# Substitutions in an antibody Fv against Modifier of suppressor tRNAs

The target is Modifier of suppressor tRNAs, possibly a single domain of it: MYDVKRVIEICEEAYEKVEVVDMGNYTKIKTFYTKVCFFDEPCEMVCEYIVGVMESGIVVTRFKDKRMMVFKTIEEFSYWVGA

The starting Fv, with its heavy (HC) and light (LC) chains each numbered sequentially: VH: EVKLEESGGGLVQPGGSMKLSCAASGFLFIFLNVDWVRQSPEKGLEWVAEIDPEDFGEAIHYAESVKGRFTVSRDDSKSSVYLQMNSLRAEDTGIYYCSGSALEYWGQGTLVTVSA VL: QVVLTQSPGIMSASPGEKVTITCSASSSVYQIYWFQQKPGTSPKLWIYSSSKLASGVPARFRGSGSGTSYSLTISRMEAEDAATYYCQQDKGYKITFGGGTKLEIK

Backbone model:
Amino acid sequence: MYDVKRVIEICEEAYEKVEVVDMGNYTKIKTFYTKVCFFDEPCEMVCEYIVGVMESGIVVTRFKDKRMMVFKTIEEFSYWVGA
Amino acid sequence: EVKLEESGGGLVQPGGSMKLSCAASGFLFIFLNVDWVRQSPEKGLEWVAEIDPEDFGEAIHYAESVKGRFTVSRDDSKSSVYLQMNSLRAEDTGIYYCSGSALEYWGQGTLVTVSA
Amino acid sequence: QVVLTQSPGIMSASPGEKVTITCSASSSVYQIYWFQQKPGTSPKLWIYSSSKLASGVPARFRGSGSGTSYSLTISRMEAEDAATYYCQQDKGYKITFGGGTKLEIK
Repeated sequence: MYDVKRVIEICEEAYEKVEVVDMGNYTKIKTFYTKVCFFDEPCEMVCEYIVGVMESGIVVTRFKDKRMMVFKTIEEFSYWVGA
Repeated sequence: EVKLEESGGGLVQPGGSMKLSCAASGFLFIFLNVDWVRQSPEKGLEWVAEIDPEDFGEAIHYAESVKGRFTVSRDDSKSSVYLQMNSLRAEDTGIYYCSGSALEYWGQGTLVTVSA
Repeated sequence: QVVLTQSPGIMSASPGEKVTITCSASSSVYQIYWFQQKPGTSPKLWIYSSSKLASGVPARFRGSGSGTSYSLTISRMEAEDAATYYCQQDKGYKITFGGGTKLEIK
């Protein structure tokens, strides 16, 4: 069982905003950044990653390209986040 | 590892209907977008439809050649995606693959033959 | 929609020969993916992000290119490399594939 609090802390330190939802059998973390505004477009926060803390791994899906990444340790996840 | 299995293919007459299933193994399904891709000798690989995870709003897109005739859906509780095919035409004949994580994972395919 | 044109459609190569397969896009794309398919099997992701080898892909394979012009190169052809190769792009929500290049061993 992964230390969910530690994963949330890593996300909170790395990303502008996070939303955490307890799904029962896993924890879901949505991460957000502020999109740079251009002429005629409003500024908004947009979701960048959805992170799932699950029994078998830490799963990350990037909103824009939808490719899934799986990390087997918190160390691997933390390293990826900091890179 | 993600494992995808298609089922439901077979022989059907023009104008008929058929429902394909794509079963994913494991917990990863709730993070997977799924695409349907078909293959025929005449057209090669042809993208058919996509459905995003629920957390991404379950966005759905179709190729123009199937729009209005095919419907994709997902059921997260069964880790499955479905392709309902109506008003089938001879040119819909092919091997239908489900593919996940932006075409990273592929099932083995299920053959659909539309023939009189 | 972006049309991908692969060249050649069919080619043969002797063992040890250098092979280059091209994929030309009708308009600029961000990246190209390559798939290998052998008869009776599903496509396999071979090269992603234009130049990165998928897991288990031999180092003799190389992907390169940018904009509208992309290629897959095999430095030294081996019998197991005989297959059909497809390029693919995903700009926007509409995925398109090239027509394939069938690579045969002499």

All structures here, and all judgments of whether binding rises, falls or holds, are computed rather than measured.

1. Is binding predicted to be impaired by HC p.Pro53Ile? Not at all; it is enhanced. In CDR-H2, proline makes no steady contact with the target, whereas isoleucine just reaches target Thr61, on a strand. Elsewhere, HC Phe27 loses contact with target Ser56. The new touch is light, so freeing the loop from proline's rigid ring may also contribute. This variant becomes the best design so far.

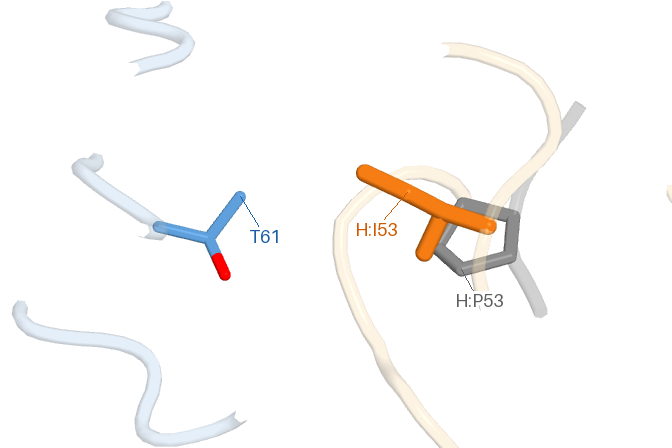
HC p.Pro53Ile beside target Thr61, with the old side chain gray, the new one orange and the target's residues blue. In every panel, a dashed line is a polar contact in that particular model; some don't hold up in repeat predictions, and the text doesn't count them.

2. How does modelled binding shift, if at all, with HC p.Phe56Leu? It shifts downward. This CDR-H2 phenylalanine lies against target Ile50, Thr61, Arg62 and Phe63, while leucine keeps only Phe63. Although HC Phe31 gains contact with target Val51 and a backbone hydrogen bond to Thr61, a smaller hydrophobic group seems unable to replace the broad ring. Phenylalanine stays.

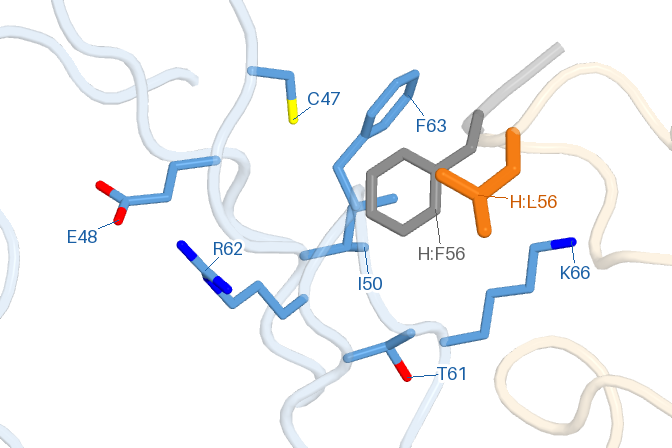
HC p.Phe56Leu with target Ile50, Thr61, Arg62, Phe63 and their neighbors.

3. Would the HC p.Asp55Asn variant be expected to bind more weakly than the best design so far, or more strongly? Much more weakly. Also in CDR-H2, the aspartate forms salt bridges with target Lys28 and Lys30 and rests against Lys28 and Ile50. Asparagine merely grazes Lys28. The two side chains are almost the same size, which points to the lost charge as the cause. Aspartate is kept.

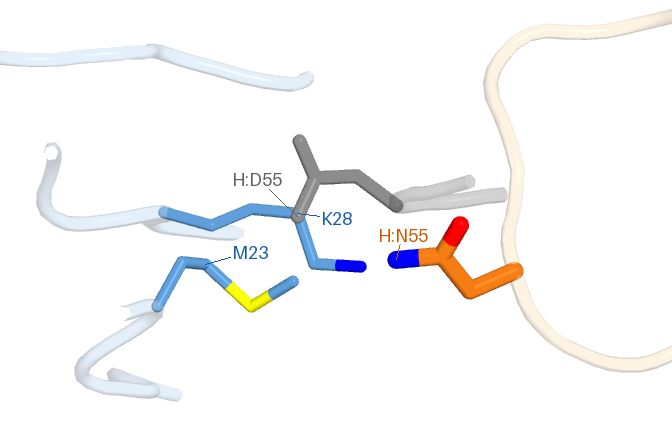
HC p.Asp55Asn with target Met23 and Lys28, the old binder laid onto the new pose.

4. Does HC p.Ile30Val weaken or strengthen the predicted grip on the target? Neither; it is essentially unchanged. In CDR-H1, isoleucine leans on Tyr26 in a target loop, and the shorter valine only brushes it. Meanwhile HC Leu28 picks up target Met54, and HC Phe31 picks up target Val51. Either these gains compensate or the Tyr26 contact contributes little. Isoleucine remains.

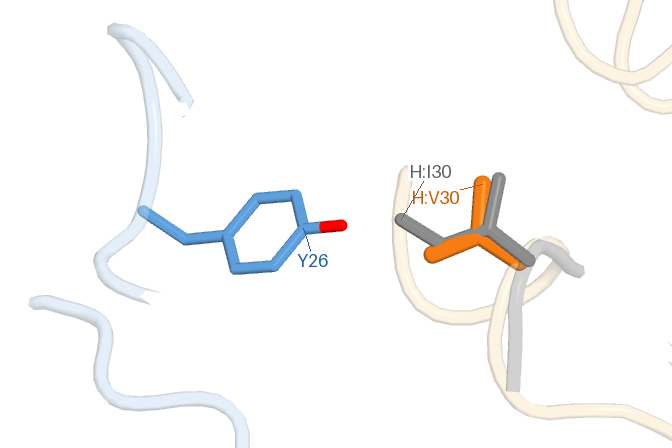
HC p.Ile30Val next to target Tyr26.

5. Does HC p.Phe56Ser leave the target bound more firmly in the model? No, far less firmly. Serine gives up the ring's contacts with target Ile50, Thr61 and Arg62 and scarcely reaches Phe63. HC Phe27 regains target Ser56, but that does not make up the loss. Small and polar, serine presumably leaves bare even more of the surface than leucine does. The substitution is dropped.

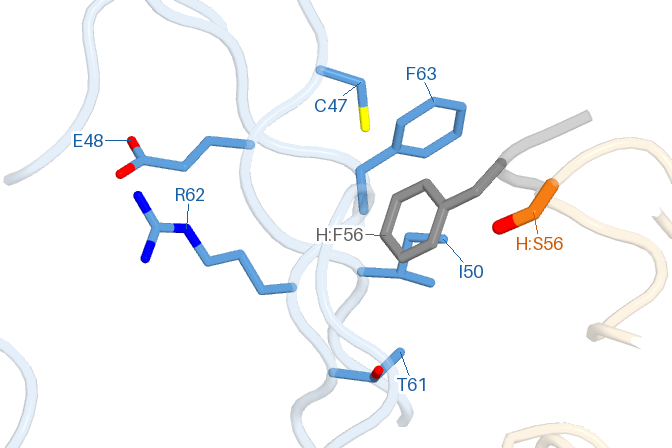
HC p.Phe56Ser with target residues including Ile50, Thr61, Arg62 and Phe63.

6. Will HC p.Asp55Glu let the binder engage the target more strongly? No, less strongly, according to the prediction. Glutamate keeps the salt bridges to target Lys28 and Lys30 and the contact with Ile50, and HC Phe31 gains target Val51. The contacts therefore do not explain the decline. Perhaps the longer, more flexible side chain is costlier to hold in place. Aspartate stays.

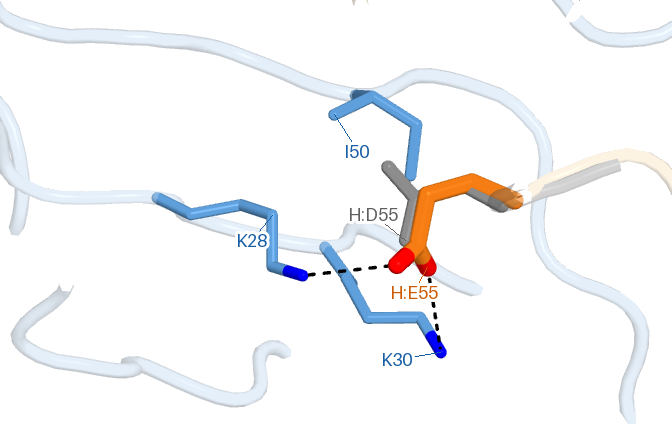
HC p.Asp55Glu with target Lys28, Lys30 and Ile50.

7. Is modelled binding impaired by HC p.Phe56Gln? Yes, it is impaired. Glutamine still lies against target Phe63 and makes hydrogen bonds to the backbone of Arg62 and Lys64, but it loses Ile50 and Thr61. HC Phe27 and HC Ile30 add contacts with target Ser56 and Met54, respectively. The new hydrogen bonds apparently cannot repay the loss of aromatic packing, and phenylalanine is retained.

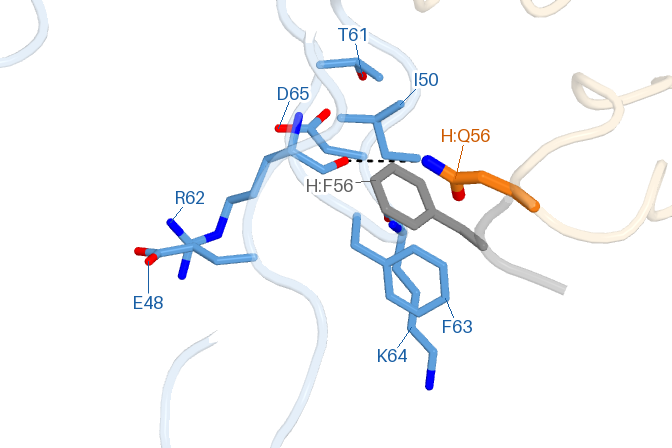
HC p.Phe56Gln with target Ile50, Thr61, Arg62, Phe63, Lys64 and nearby residues.

8. Which way, if any, does predicted binding shift with HC p.Glu54Lys? It shifts upward. Neither side chain at this CDR-H2 position touches the target steadily, so direct contacts offer no explanation. The neighbors do rearrange: HC Ile53 gains target Ile50, while HC Phe31 trades target Tyr26 and Met54 for Val51 and a backbone hydrogen bond to Thr61. The charge reversal may act through loop shape or longer-range electrostatics. This variant, which also carries HC Ile53, is now the best design so far.

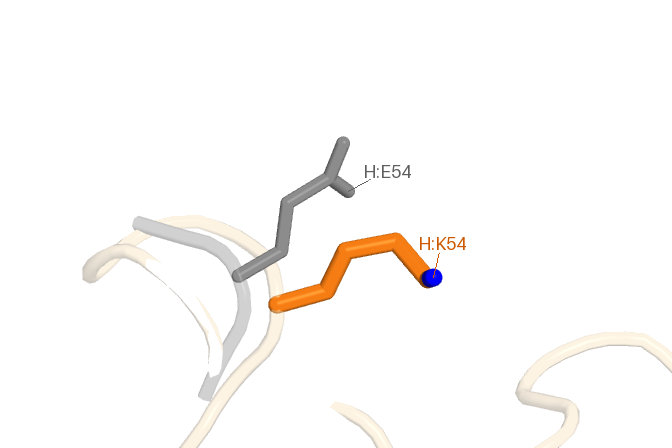
HC p.Glu54Lys, with no target residue close enough to be drawn.

9. Would the HC p.Leu32Ala variant bind more weakly than the best design so far, or more strongly? Far more weakly, the model suggests. This CDR-H1 leucine sits against Met68 in a target loop, and alanine makes no steady contact at all. HC Phe31 recovers target Tyr26, to little avail. The flexible, nonpolar methionine probably needs a hydrophobic partner long enough to reach it. Leucine is kept.

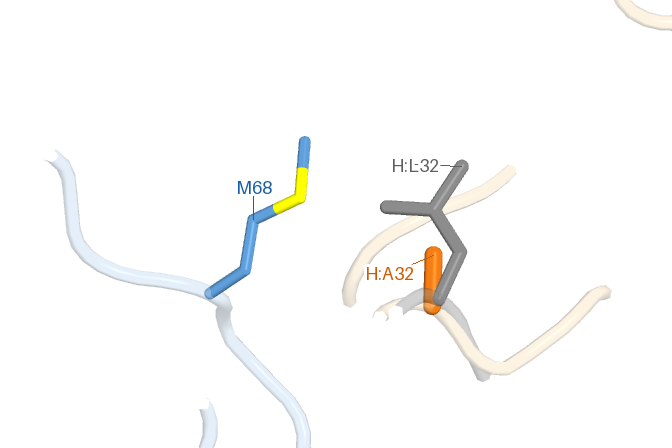
HC p.Leu32Ala beside target Met68.

10. Does HC p.Leu28Phe weaken or strengthen the computed grip? Neither; it stays about the same. Both side chains at this CDR-H1 position cover target Met54, Val59 and Met68. HC Phe27 exchanges target Asn25 for Gly52 and Val59, and HC Asn33 gains a hydrogen bond to the backbone of target Lys66. This nonpolar patch appears to accept a ring without rewarding the extra bulk, so leucine remains.

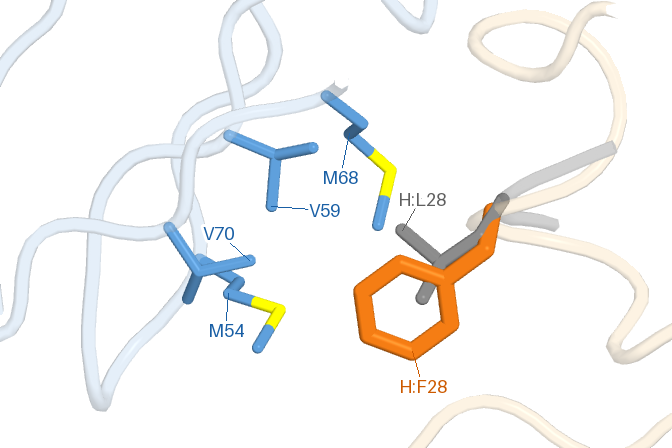
HC p.Leu28Phe with target Met54, Val59, Met68 and Val70.

11. Is HC p.Ser101Asp expected to leave the target bound more firmly? No, much less firmly. In CDR-H3, serine makes a hydrogen bond to the backbone of target Met68. Aspartate keeps such a bond and also presses against Arg67 and Met68, but forms no salt bridge. HC Phe31 gains target Met54 but loses Val51 and its hydrogen bond to Thr61, while HC Phe27 trades target Asn25 for Ser56. Burying an unpaired charge, or disturbing CDR-H1, could account for the drop. Serine stays.

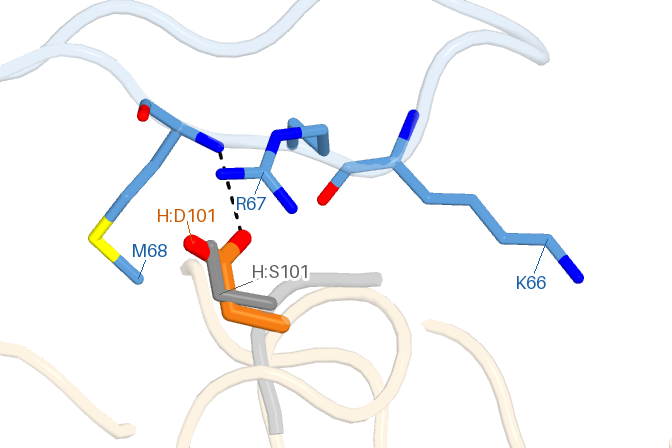
HC p.Ser101Asp with target Lys66, Arg67 and Met68.

12. Will HC p.Asp55Asn, now made alongside HC Lys54, let the binder engage the target more strongly? No, less strongly in the prediction. Here the aspartate touches target Tyr26, Lys28 and Ile50, with a hydrogen bond to Tyr26 and a salt bridge to Lys28. Asparagine preserves the Tyr26 and Ile50 interactions but loses Lys28. Those surviving contacts may be why the penalty is milder than in variant 3, yet the charge again seems to matter. Aspartate is retained.

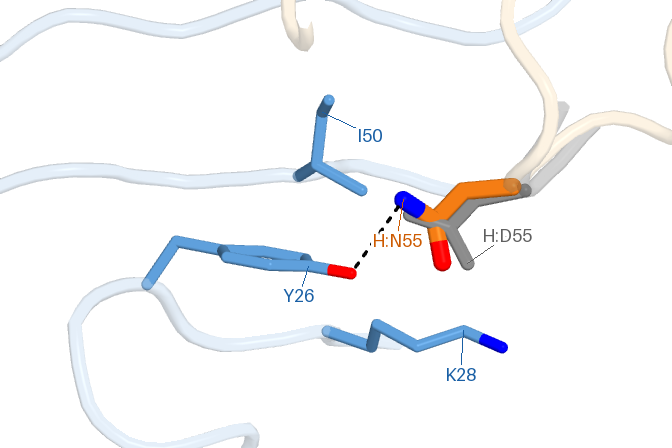
HC p.Asp55Asn with target Tyr26, Lys28 and Ile50.

13. Is predicted binding impaired by HC p.Phe56Asp? Yes, severely. In the best design so far, the ring spans target Glu48, Tyr49, Ile50, Thr61, Arg62 and Phe63. With aspartate, the binder cannot be placed reliably, so its contacts are unknown. A short, charged side chain plausibly suits neither the hydrophobic part of this surface nor the acidic Glu48. The substitution is discarded.

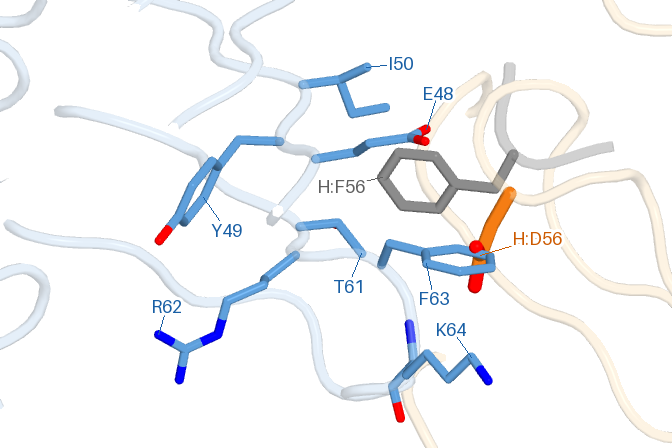
HC p.Phe56Asp laid onto the earlier design's pose, with target residues including Glu48, Tyr49, Ile50, Thr61, Arg62 and Phe63.

14. How does computed binding shift with HC p.Glu104Asp? It does not shift appreciably. Either acid at this CDR-H3 position forms a salt bridge with target Arg67. The long arginine side chain, carried on a loop, can probably adjust to a shorter partner. Glutamate stays.

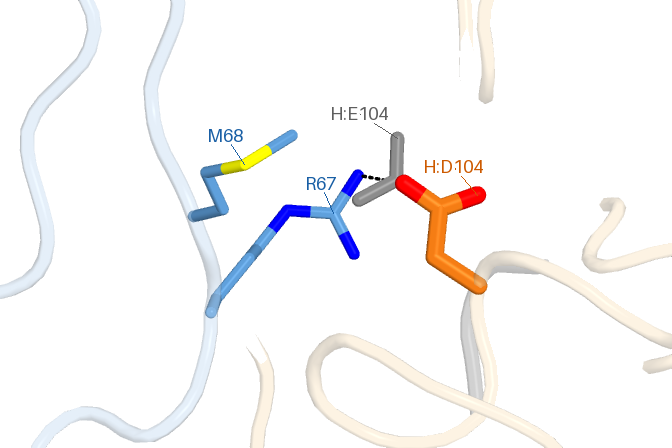
HC p.Glu104Asp with target Arg67 and Met68.

15. Would the HC p.Phe27Ile variant be predicted to bind more weakly or more strongly? Probably neither; the two are roughly equal. In CDR-H1, phenylalanine contacts target Asn25 and Met54, and isoleucine keeps only Met54. This suggests that the ring and its contact with Asn25 add little. The best design so far is unchanged.

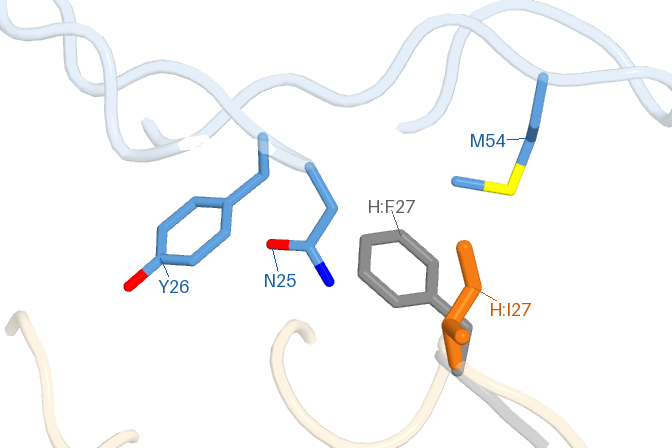
HC p.Phe27Ile with target Asn25, Tyr26 and Met54.

The best design overall carries HC p.Pro53Ile and HC p.Glu54Lys. It is predicted to bind far better than the starting Fv, with moderate confidence in the modelled interface.

Its sequence is: VH: EVKLEESGGGLVQPGGSMKLSCAASGFLFIFLNVDWVRQSPEKGLEWVAEIDIKDFGEAIHYAESVKGRFTVSRDDSKSSVYLQMNSLRAEDTGIYYCSGSALEYWGQGTLVTVSA VL: QVVLTQSPGIMSASPGEKVTITCSASSSVYQIYWFQQKPGTSPKLWIYSSSKLASGVPARFRGSGSGTSYSLTISRMEAEDAATYYCQQDKGYKITFGGGTKLEIK

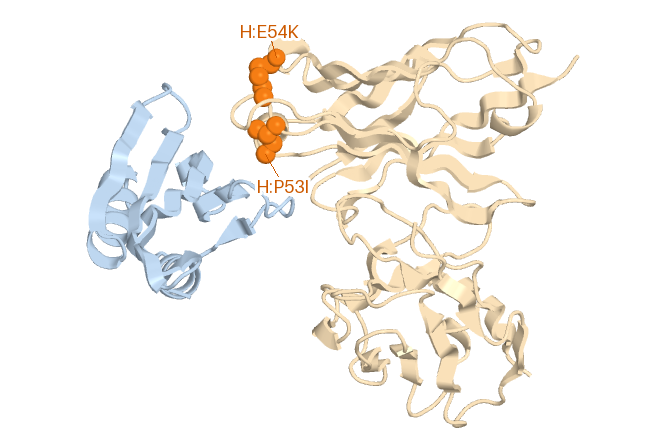
The whole final complex, with the target pale blue, the binder pale orange and the side chains that differ from the start as orange spheres.

For this target, the predictions favor hydrophobic coverage by HC loops, flanked by acids that meet the target's basic residues; the LC makes no steady contact. HC position 56 does best with phenylalanine across target Ile50, Thr61 and Phe63. HC position 32 favors leucine against target Met68, and HC position 55 favors aspartate beside target Lys28. At HC position 101, a small, neutral serine suits the backbone of target Met68. Isoleucine is preferred to proline at HC position 53, and lysine to glutamate at 54, the latter without direct contact. HC Phe31, lying across the target's strands, and HC Glu50, paired with target Lys66, also belong to the interface but remain untested.

The predictions tolerate the hydrophobic swaps tried at HC positions 27, 28 and 30, and either acid at HC position 104 opposite target Arg67. They disfavor replacing HC Phe56 with a smaller or polar side chain, trimming HC Leu32 to alanine, neutralizing or lengthening HC Asp55, and putting aspartate in place of HC Ser101.